Client: The target is a DUF4440 domain-containing protein from Streptosporangiaceae: MTRTEEVRAEVVRHHQVIEQWLAGRASRASFGRFAAAHAPGFTMVAPDGRLLSRGDVLAEVESAYGVRPDARIEIRAVTVVITTPGLVVARYEEWQDDEGRLATVVLQDGPAGWRWLHLHETRCDDTGPGS

The starting design is an 80-residue minibinder: GEAEREKVRREIESVLPQAKPFYREHVALLMRMSGLSREKAEGNARGFLAVVFPNLIPLYEPPYQEMIRQMVAGFFREIS

Computed backbone of the complex, before any changes:
Amino acid sequence: MTRTEEVRAEVVRHHQVIEQWLAGRASRASFGRFAAAHAPGFTMVAPDGRLLSRGDVLAEVESAYGVRPDARIEIRAVTVVITTPGLVVARYEEWQDDEGRLATVVLQDGPAGWRWLHLHETRCDDTGPGS
Amino acid sequence: GEAEREKVRREIESVLPQAKPFYREHVALLMRMSGLSREKAEGNARGFLAVVFPNLIPLYEPPYQEMIRQMVAGFFREIS
């Protein structure tokens, strides 16, 4: 399996967990697994520009259980853009219906699997997602 | 020892050149897909890289970290 295929699988898996949570179809016990995927120093830049701590992101996701019963998240165009022996920077698109986000992520490859270190999301313009 | 230090140097020298095409491509993508001005796209791309490198440095043993910090600082001066 290529590095890109490994990263794609992790990005897809991570967003499937989020999708099931937002839809209210996951057990509430599954939140612990979602939380464990994030490094202790995880940070995120949200599409609105806010810089969020790990605690901020976990609190927002926890409070959103079941708020979108028809949630569907599609991951597109996963690309590994920086590789080191233990750390990867990747870019991908996250789409829900017609709304897209360009995402860039820092992932650490460790013995317990992938850990999310940083995520930066920017809204896609309605007129032109990538060629 | 000295062999390990040189190995670490070479790894970082292989990582930093990847960041330059990432920077250029990410600026272009932000402008095209998100409609950002060049100034905002450049700020976002630089800000992202300024988060990446603090996460990279702790993966290396302490004796090598200052060398890596200096190499990273040089990279940011170059793209300024």

Where do they meet?

Consultant: Two binder helices lie across the target's strands and adjoining loops. Helix 1 runs from target I82 and T84, past R91, to D125. Helix 2 covers target L87, V89, V106, H118 and H120. Residues numbered above 80 here are the target's, and the rest are the binder's. All structures and binding effects are computed estimates that experiments would have to confirm.

Client: In helix 1, H26 hydrogen-bonds to target R91. Would H26Q bind any differently from the start?

Consultant: Yes, it is predicted to bind far more strongly, and it becomes the incumbent, the design that further mutations build on. Q26 hydrogen-bonds to both R91 and T104. A flexible side chain may fit here better than the ring, so the extra bond need not be the cause.

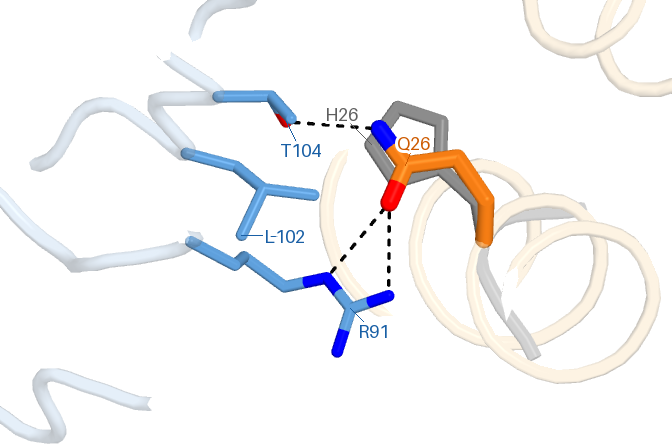
H26Q near target R91, L102 and T104, with the old side chain gray, the new one orange and target residues blue. The close-ups each come from a single predicted structure, whose polar contacts are dashed; a bond that most other predictions lack is treated as absent in the text.

Client: L56, in helix 2, rests against target T84 and L87. Tell me plainly whether L56F helps or harms.

Consultant: It harms predicted binding, so L56 stays. Phenylalanine reaches the same residues, but binder V52 loses V89 and S34 loses its bond to T122. The bulkier ring probably shifts how the binder sits.

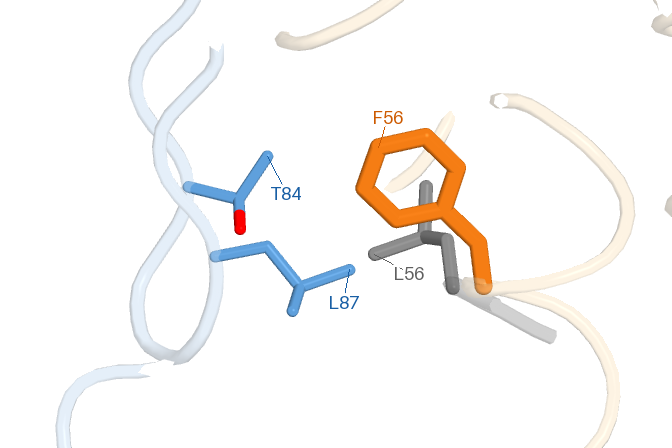
L56F beside target T84 and L87.

Client: L29, in helix 1, lies against target R91. Is L29E favourable?

Consultant: No, it is predicted to be highly unfavourable. The glutamate forms no salt bridge with R91 and only grazes L102. Leucine probably suits the arginine's hydrocarbon stem, where an unpaired charge would be costly.

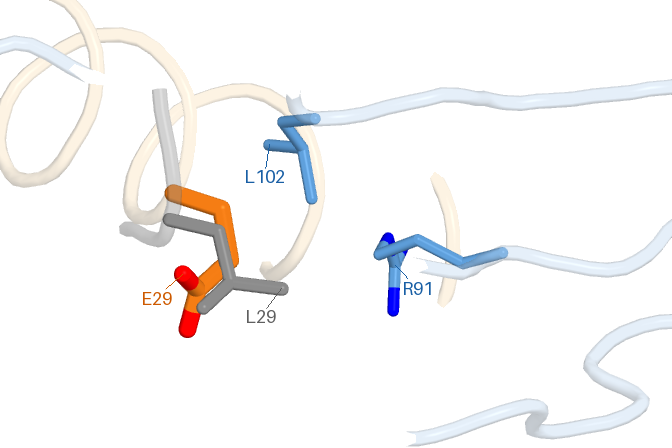
L29E with target R91 and L102.

Client: Q18 touches target I82 and bonds to the T83 backbone, F48 covers V89, T104, V106, H118 and H120, and L56 meets T84 and L87. Would Q18L/F48Q/L56D change binding?

Consultant: Yes, modelled binding is far weaker. L18 keeps only I82, Q48 bonds to T104 and touches H120, and D56 hardly reaches L87. Stripping hydrophobic surface from helix 2 is a likely cause, though no mutation is isolated.

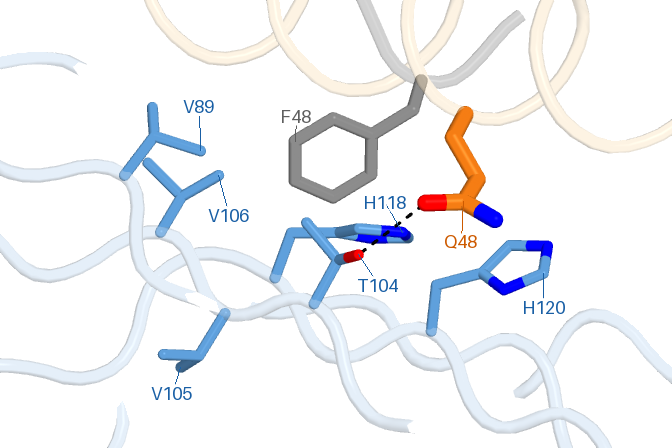
F48Q among target V89, T104, V106, H118 and H120.

Client: Q26 bonds to target R91 and T104, while in helix 2, N44 bonds to H120 and V52 touches V89. Does Q26L/N44Y/V52L help or harm?

Consultant: It harms predicted binding severely. This mutant has no reliable placement on the target, so there are no contacts to explain why.

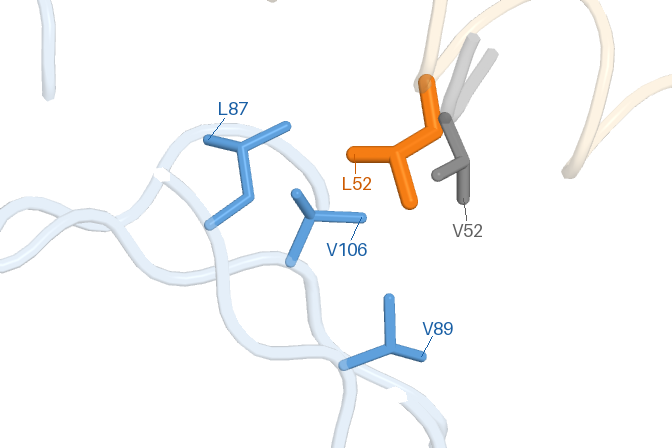
V52L laid onto the earlier design's pose, near target L87, V89 and V106.

Client: The backbone of loop residue G35 bonds to target D125, N44 bonds to H120, and L59 in helix 2 touches G86. Is G35A/N44T/L59G a favourable change?

Consultant: No, the prediction is unfavourable. A35 and G59 make no lasting contact, T44 meets H120 without the bond, and binder M33 loses its backbone bond to D125. Any of these losses could contribute.

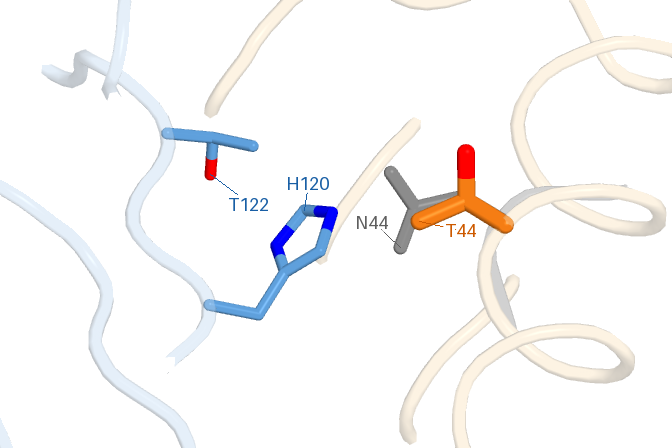
N44T beside target H120 and T122.

Client: E11, in helix 1, just brushes target P85. Would E11F bind differently from the incumbent?

Consultant: No, predicted binding is essentially the same, and E11 stays. The ring finds no steady partner, probably because it sits at the rim of the site.

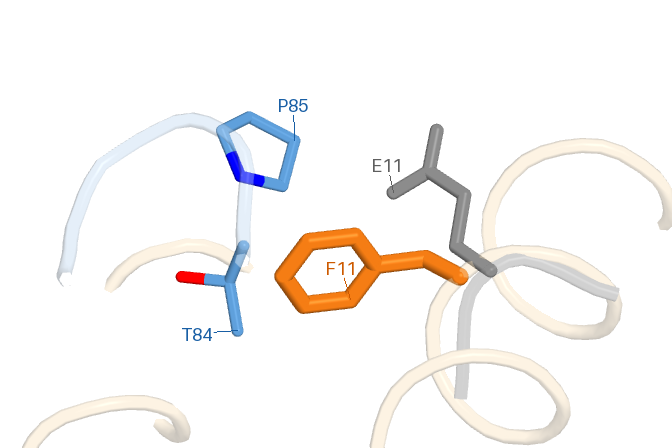
E11F near target T84 and P85.

Client: N55, in helix 2, sits against target L117. Does N55L help or harm?

Consultant: It helps predicted binding, and this mutant becomes the incumbent. L55 reaches target V106. That patch is hydrophobic, so leucine plausibly suits it better than an amide that must give up water.

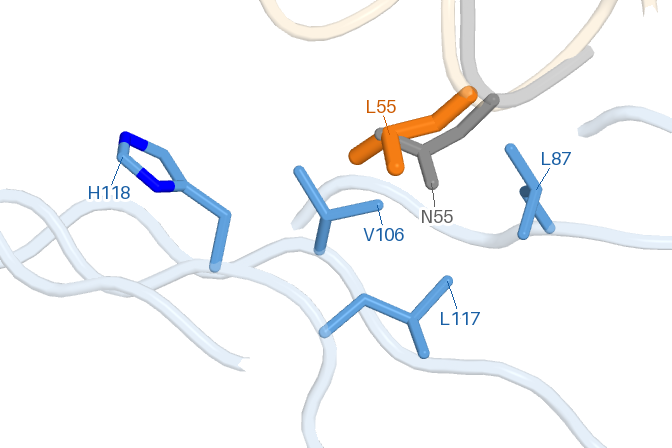
N55L among target L87, V106, L117 and H118.

Client: Along helix 1, V15 touches target T84, F22 covers V81, I82 and T104, and L30 meets T122. Could you say whether V15Y/F22Y/L30N is favourable?

Consultant: It is computed to be very unfavourable. Y15 adds P85, Y22 trades I82 for R91, and N30 bonds to T122, while binder Q26 and N44 lose their bonds to T104 and H120, respectively. Together the mutations may unsettle the existing fit.

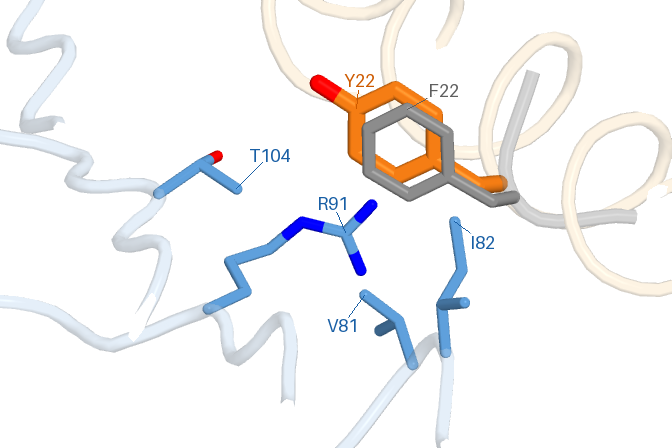
F22Y with target V81, I82, R91 and T104.

Client: F22 covers that same patch, L29 meets target R91, and L56 touches T84 and L87. Would F22N/L29I/L56V alter binding?

Consultant: Yes, it is expected to be much weaker. I29 keeps R91 and adds L102, but N22 retains only V81, and V56 only L87. The smaller side chains probably leave hydrophobic surface uncovered.

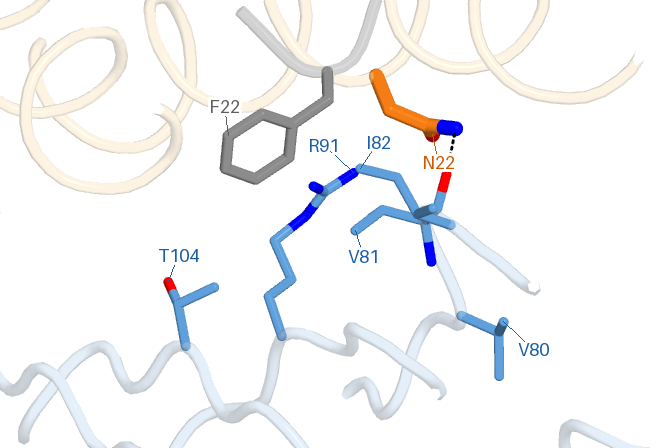
F22N near target V81, I82, R91 and T104.

Client: L36 and E61 lie in loops and P58 in helix 2, none in steady contact with the target. Tell me whether L36M/P58K/E61P helps or harms.

Consultant: It helps in the prediction, and all three mutations enter the incumbent. M36 grazes target T122 and the others stay clear, so contacts don't explain the gain. Removing a helical proline and placing one in a loop might steady the binder's fold.

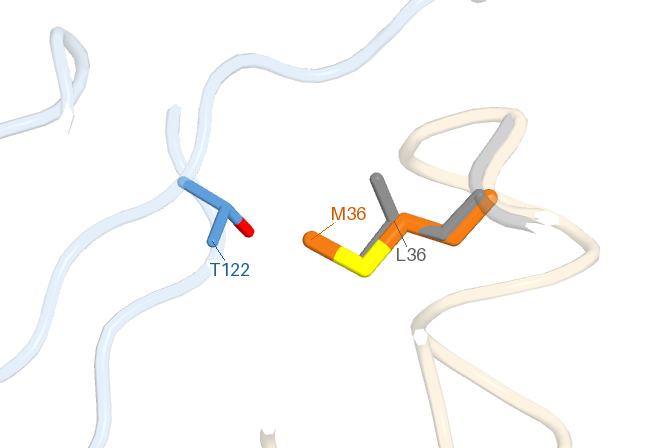
L36M near target T122.

Client: E25 in helix 1 forms a salt bridge with target R91, L59 touches G86 and L87, and loop residue Y60 brushes P85. Is E25N/L59V/Y60K favourable?

Consultant: No, predicted binding falls sharply. N25 scarcely reaches R91, V59 and K60 make no lasting contact, and binder E11 and L56 lose P85 and L87, respectively. Both the missing charge pair and the looser hold on the target's loop may matter.

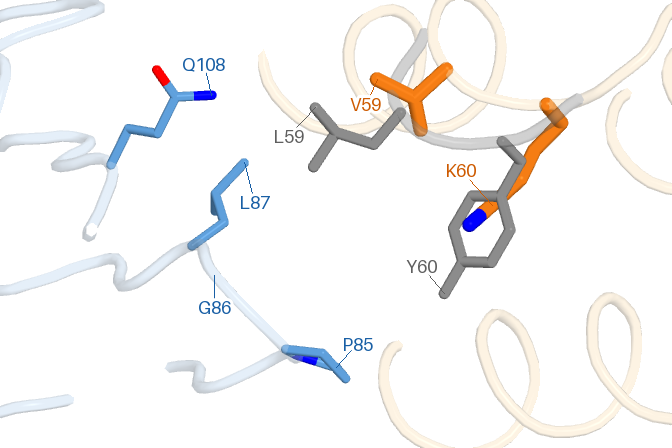
L59V/Y60K near target P85, G86, L87 and Q108.

Client: A19, in helix 1, grazes target I82. Would A19F make any difference?

Consultant: Essentially none is predicted, so A19 stays. The ring settles against I82, but binder V52 loses V89, perhaps cancelling any gain.

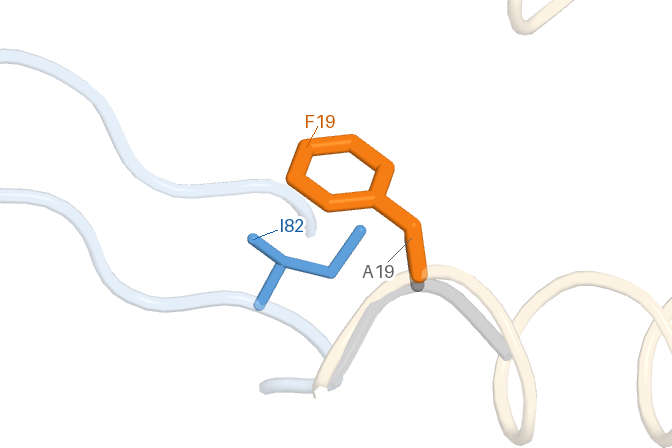
A19F beside target I82.

Client: Q26 bonds to target R91 and T104. Does Q26L alone help or harm?

Consultant: Neither, really, by the prediction, and Q26 stays. Leucine only brushes L102 and T104, while binder F22 gains V89 and N44 packs against H120. Glutamine's bonds therefore look dispensable. This also points toward N44Y or V52L in the earlier triple mutant, although the incumbent has since changed.

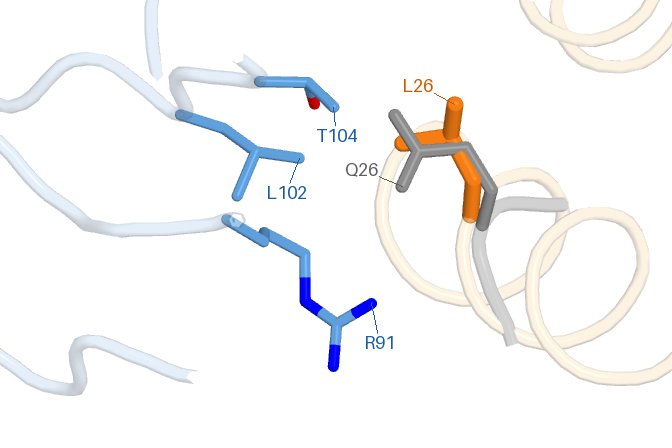
Q26L with target R91, L102 and T104.

Client: F48, in helix 2, covers target V89, T104, V106, H118 and H120. Is F48W favourable?

Consultant: No, it is modelled as unfavourable. Tryptophan keeps those partners and adds V105, but binder S34 loses its bond to T122. The larger ring may nudge the rest of the interface out of position.

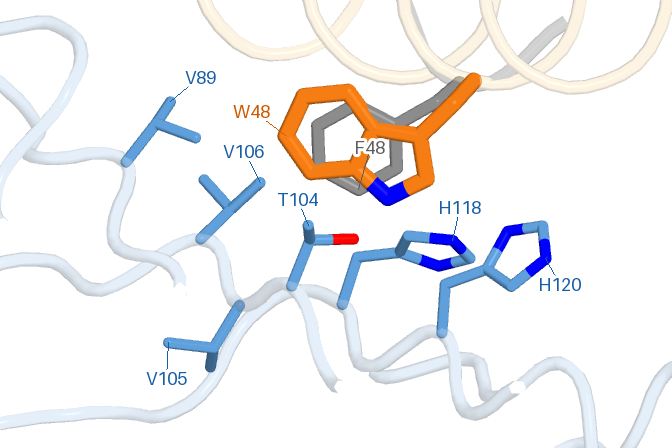
F48W among target V89, T104, V105, V106, H118 and H120.

Client: E25 pairs with target R91, L30 touches T122, and S34, ending helix 1, bonds to T122 and the R123 backbone. Would E25Y/L30Q/S34Y bind differently?

Consultant: Yes, far more weakly in the prediction. Y25 rests on R91, Q30 skims L102 and T122, and Y34 lies against L102 and C124. Binder L29 loses R91, and M33 loses E93 and its backbone bond to D125. The new packing apparently cannot replace the lost polar links.

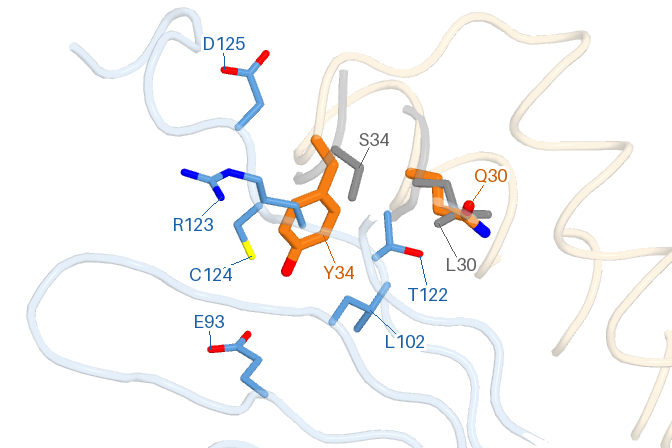
L30Q/S34Y near target L102, T122, R123, C124 and D125.

Client: Q26 bonds to target R91 and T104, M33 in helix 1 touches E93 and C124 and bonds to the D125 backbone, and K40 in helix 2 has no steady partner. Does Q26E/M33K/K40Q help or harm?

Consultant: Neither, as computed, so the incumbent stands. E26 forms a salt bridge with R91 and keeps T104, while K33 bridges to E93 and D126 and keeps the backbone bond. The cost of pulling charges out of water may offset the new pairs.

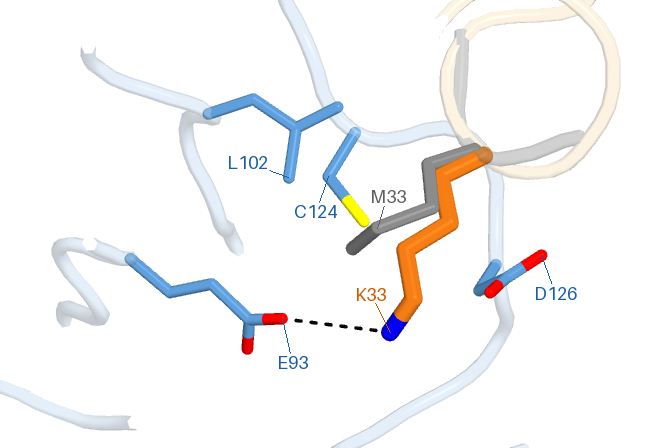
M33K with target E93, L102, C124 and D126.

Client: F22 lies on target V81, I82 and T104. Is F22H favourable?

Consultant: It is predicted to be neutral, and F22 stays. Histidine keeps V81 and bonds to R91 through both side chain and backbone, while binder L30 gains L102. These gains may make up for the lost packing.

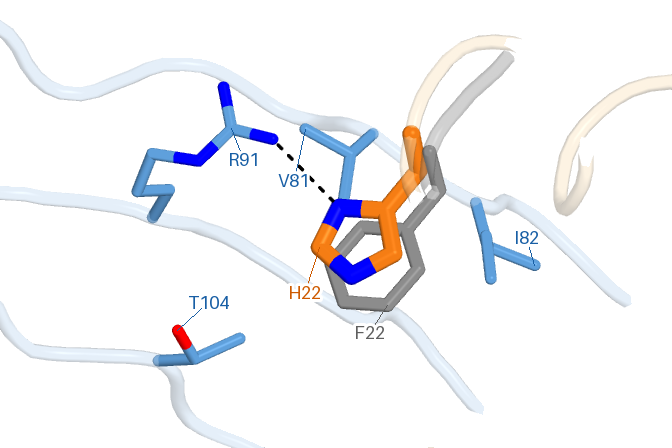
F22H beside target V81, I82, R91 and T104.

Client: E11 touches target P85, F22 covers V81, I82 and T104, and S34 bonds to T122 and R123. Would E11Y/F22Y/S34P change binding?

Consultant: Yes, it is predicted to be far weaker. Y11 meets T84 and P85, Y22 trades I82 for R91 and bonds to T104, and P34 touches D125. The serine's bonds disappear, as do those from Q26 to T104 and M33 to D125. Proline may distort the helix end, but the tyrosines could share the blame.

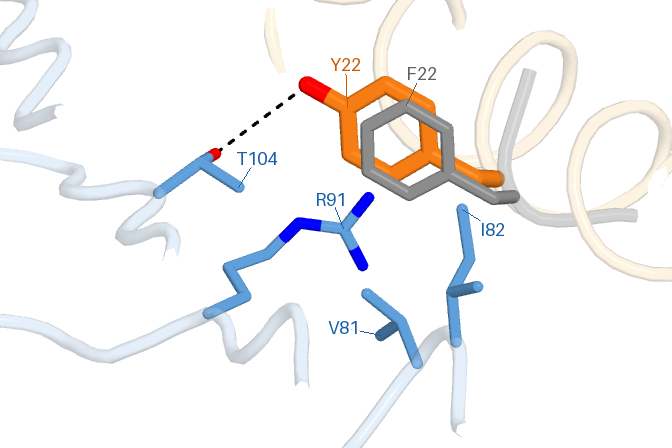
F22Y among target V81, I82, R91 and T104.

Client: Which design comes out best overall?

Consultant: The one carrying H26Q/L36M/N55L/P58K/E61P, which has a confidently modelled interface and is predicted to bind far better than the start: GEAEREKVRREIESVLPQAKPFYREQVALLMRMSGMSREKAEGNARGFLAVVFPLLIKLYPPPYQEMIRQMVAGFFREIS

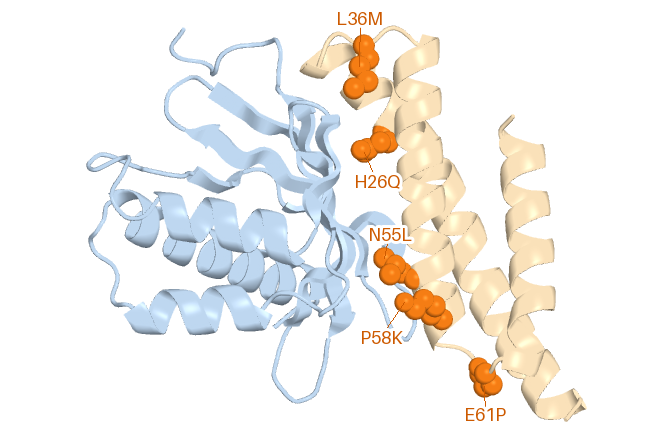
The final complex, with the target pale blue, the binder pale orange and side chains that differ from the start as orange spheres.

Client: What does this target want from a binder?

Consultant: The predictions favour a closely fitted hydrophobic face on helix 2: F48 over target V89, V106 and the two histidines, V51 and V52 alongside, and leucines at 55, 56 and 59. Larger rings at 48 or 56 weaken modelled binding.

On helix 1, they favour leucine over glutamate at 29, against target R91. Position 22 accepts phenylalanine or histidine. At 26, glutamine beats histidine, and leucine does about as well as glutamine.

They also favour keeping E25 paired with R91, a small hydrogen-bonding serine at 34, and the backbone bond from 33 to D125, though that evidence comes from combined mutations. With the same caution, avoid polar replacements at 48 and 56, shorter side chains at 59, tyrosine at 22, and tyrosine or proline at 34. Extra rings at 11 or 19 and additional salt bridges bring no predicted gain, whereas changes outside the main interface can.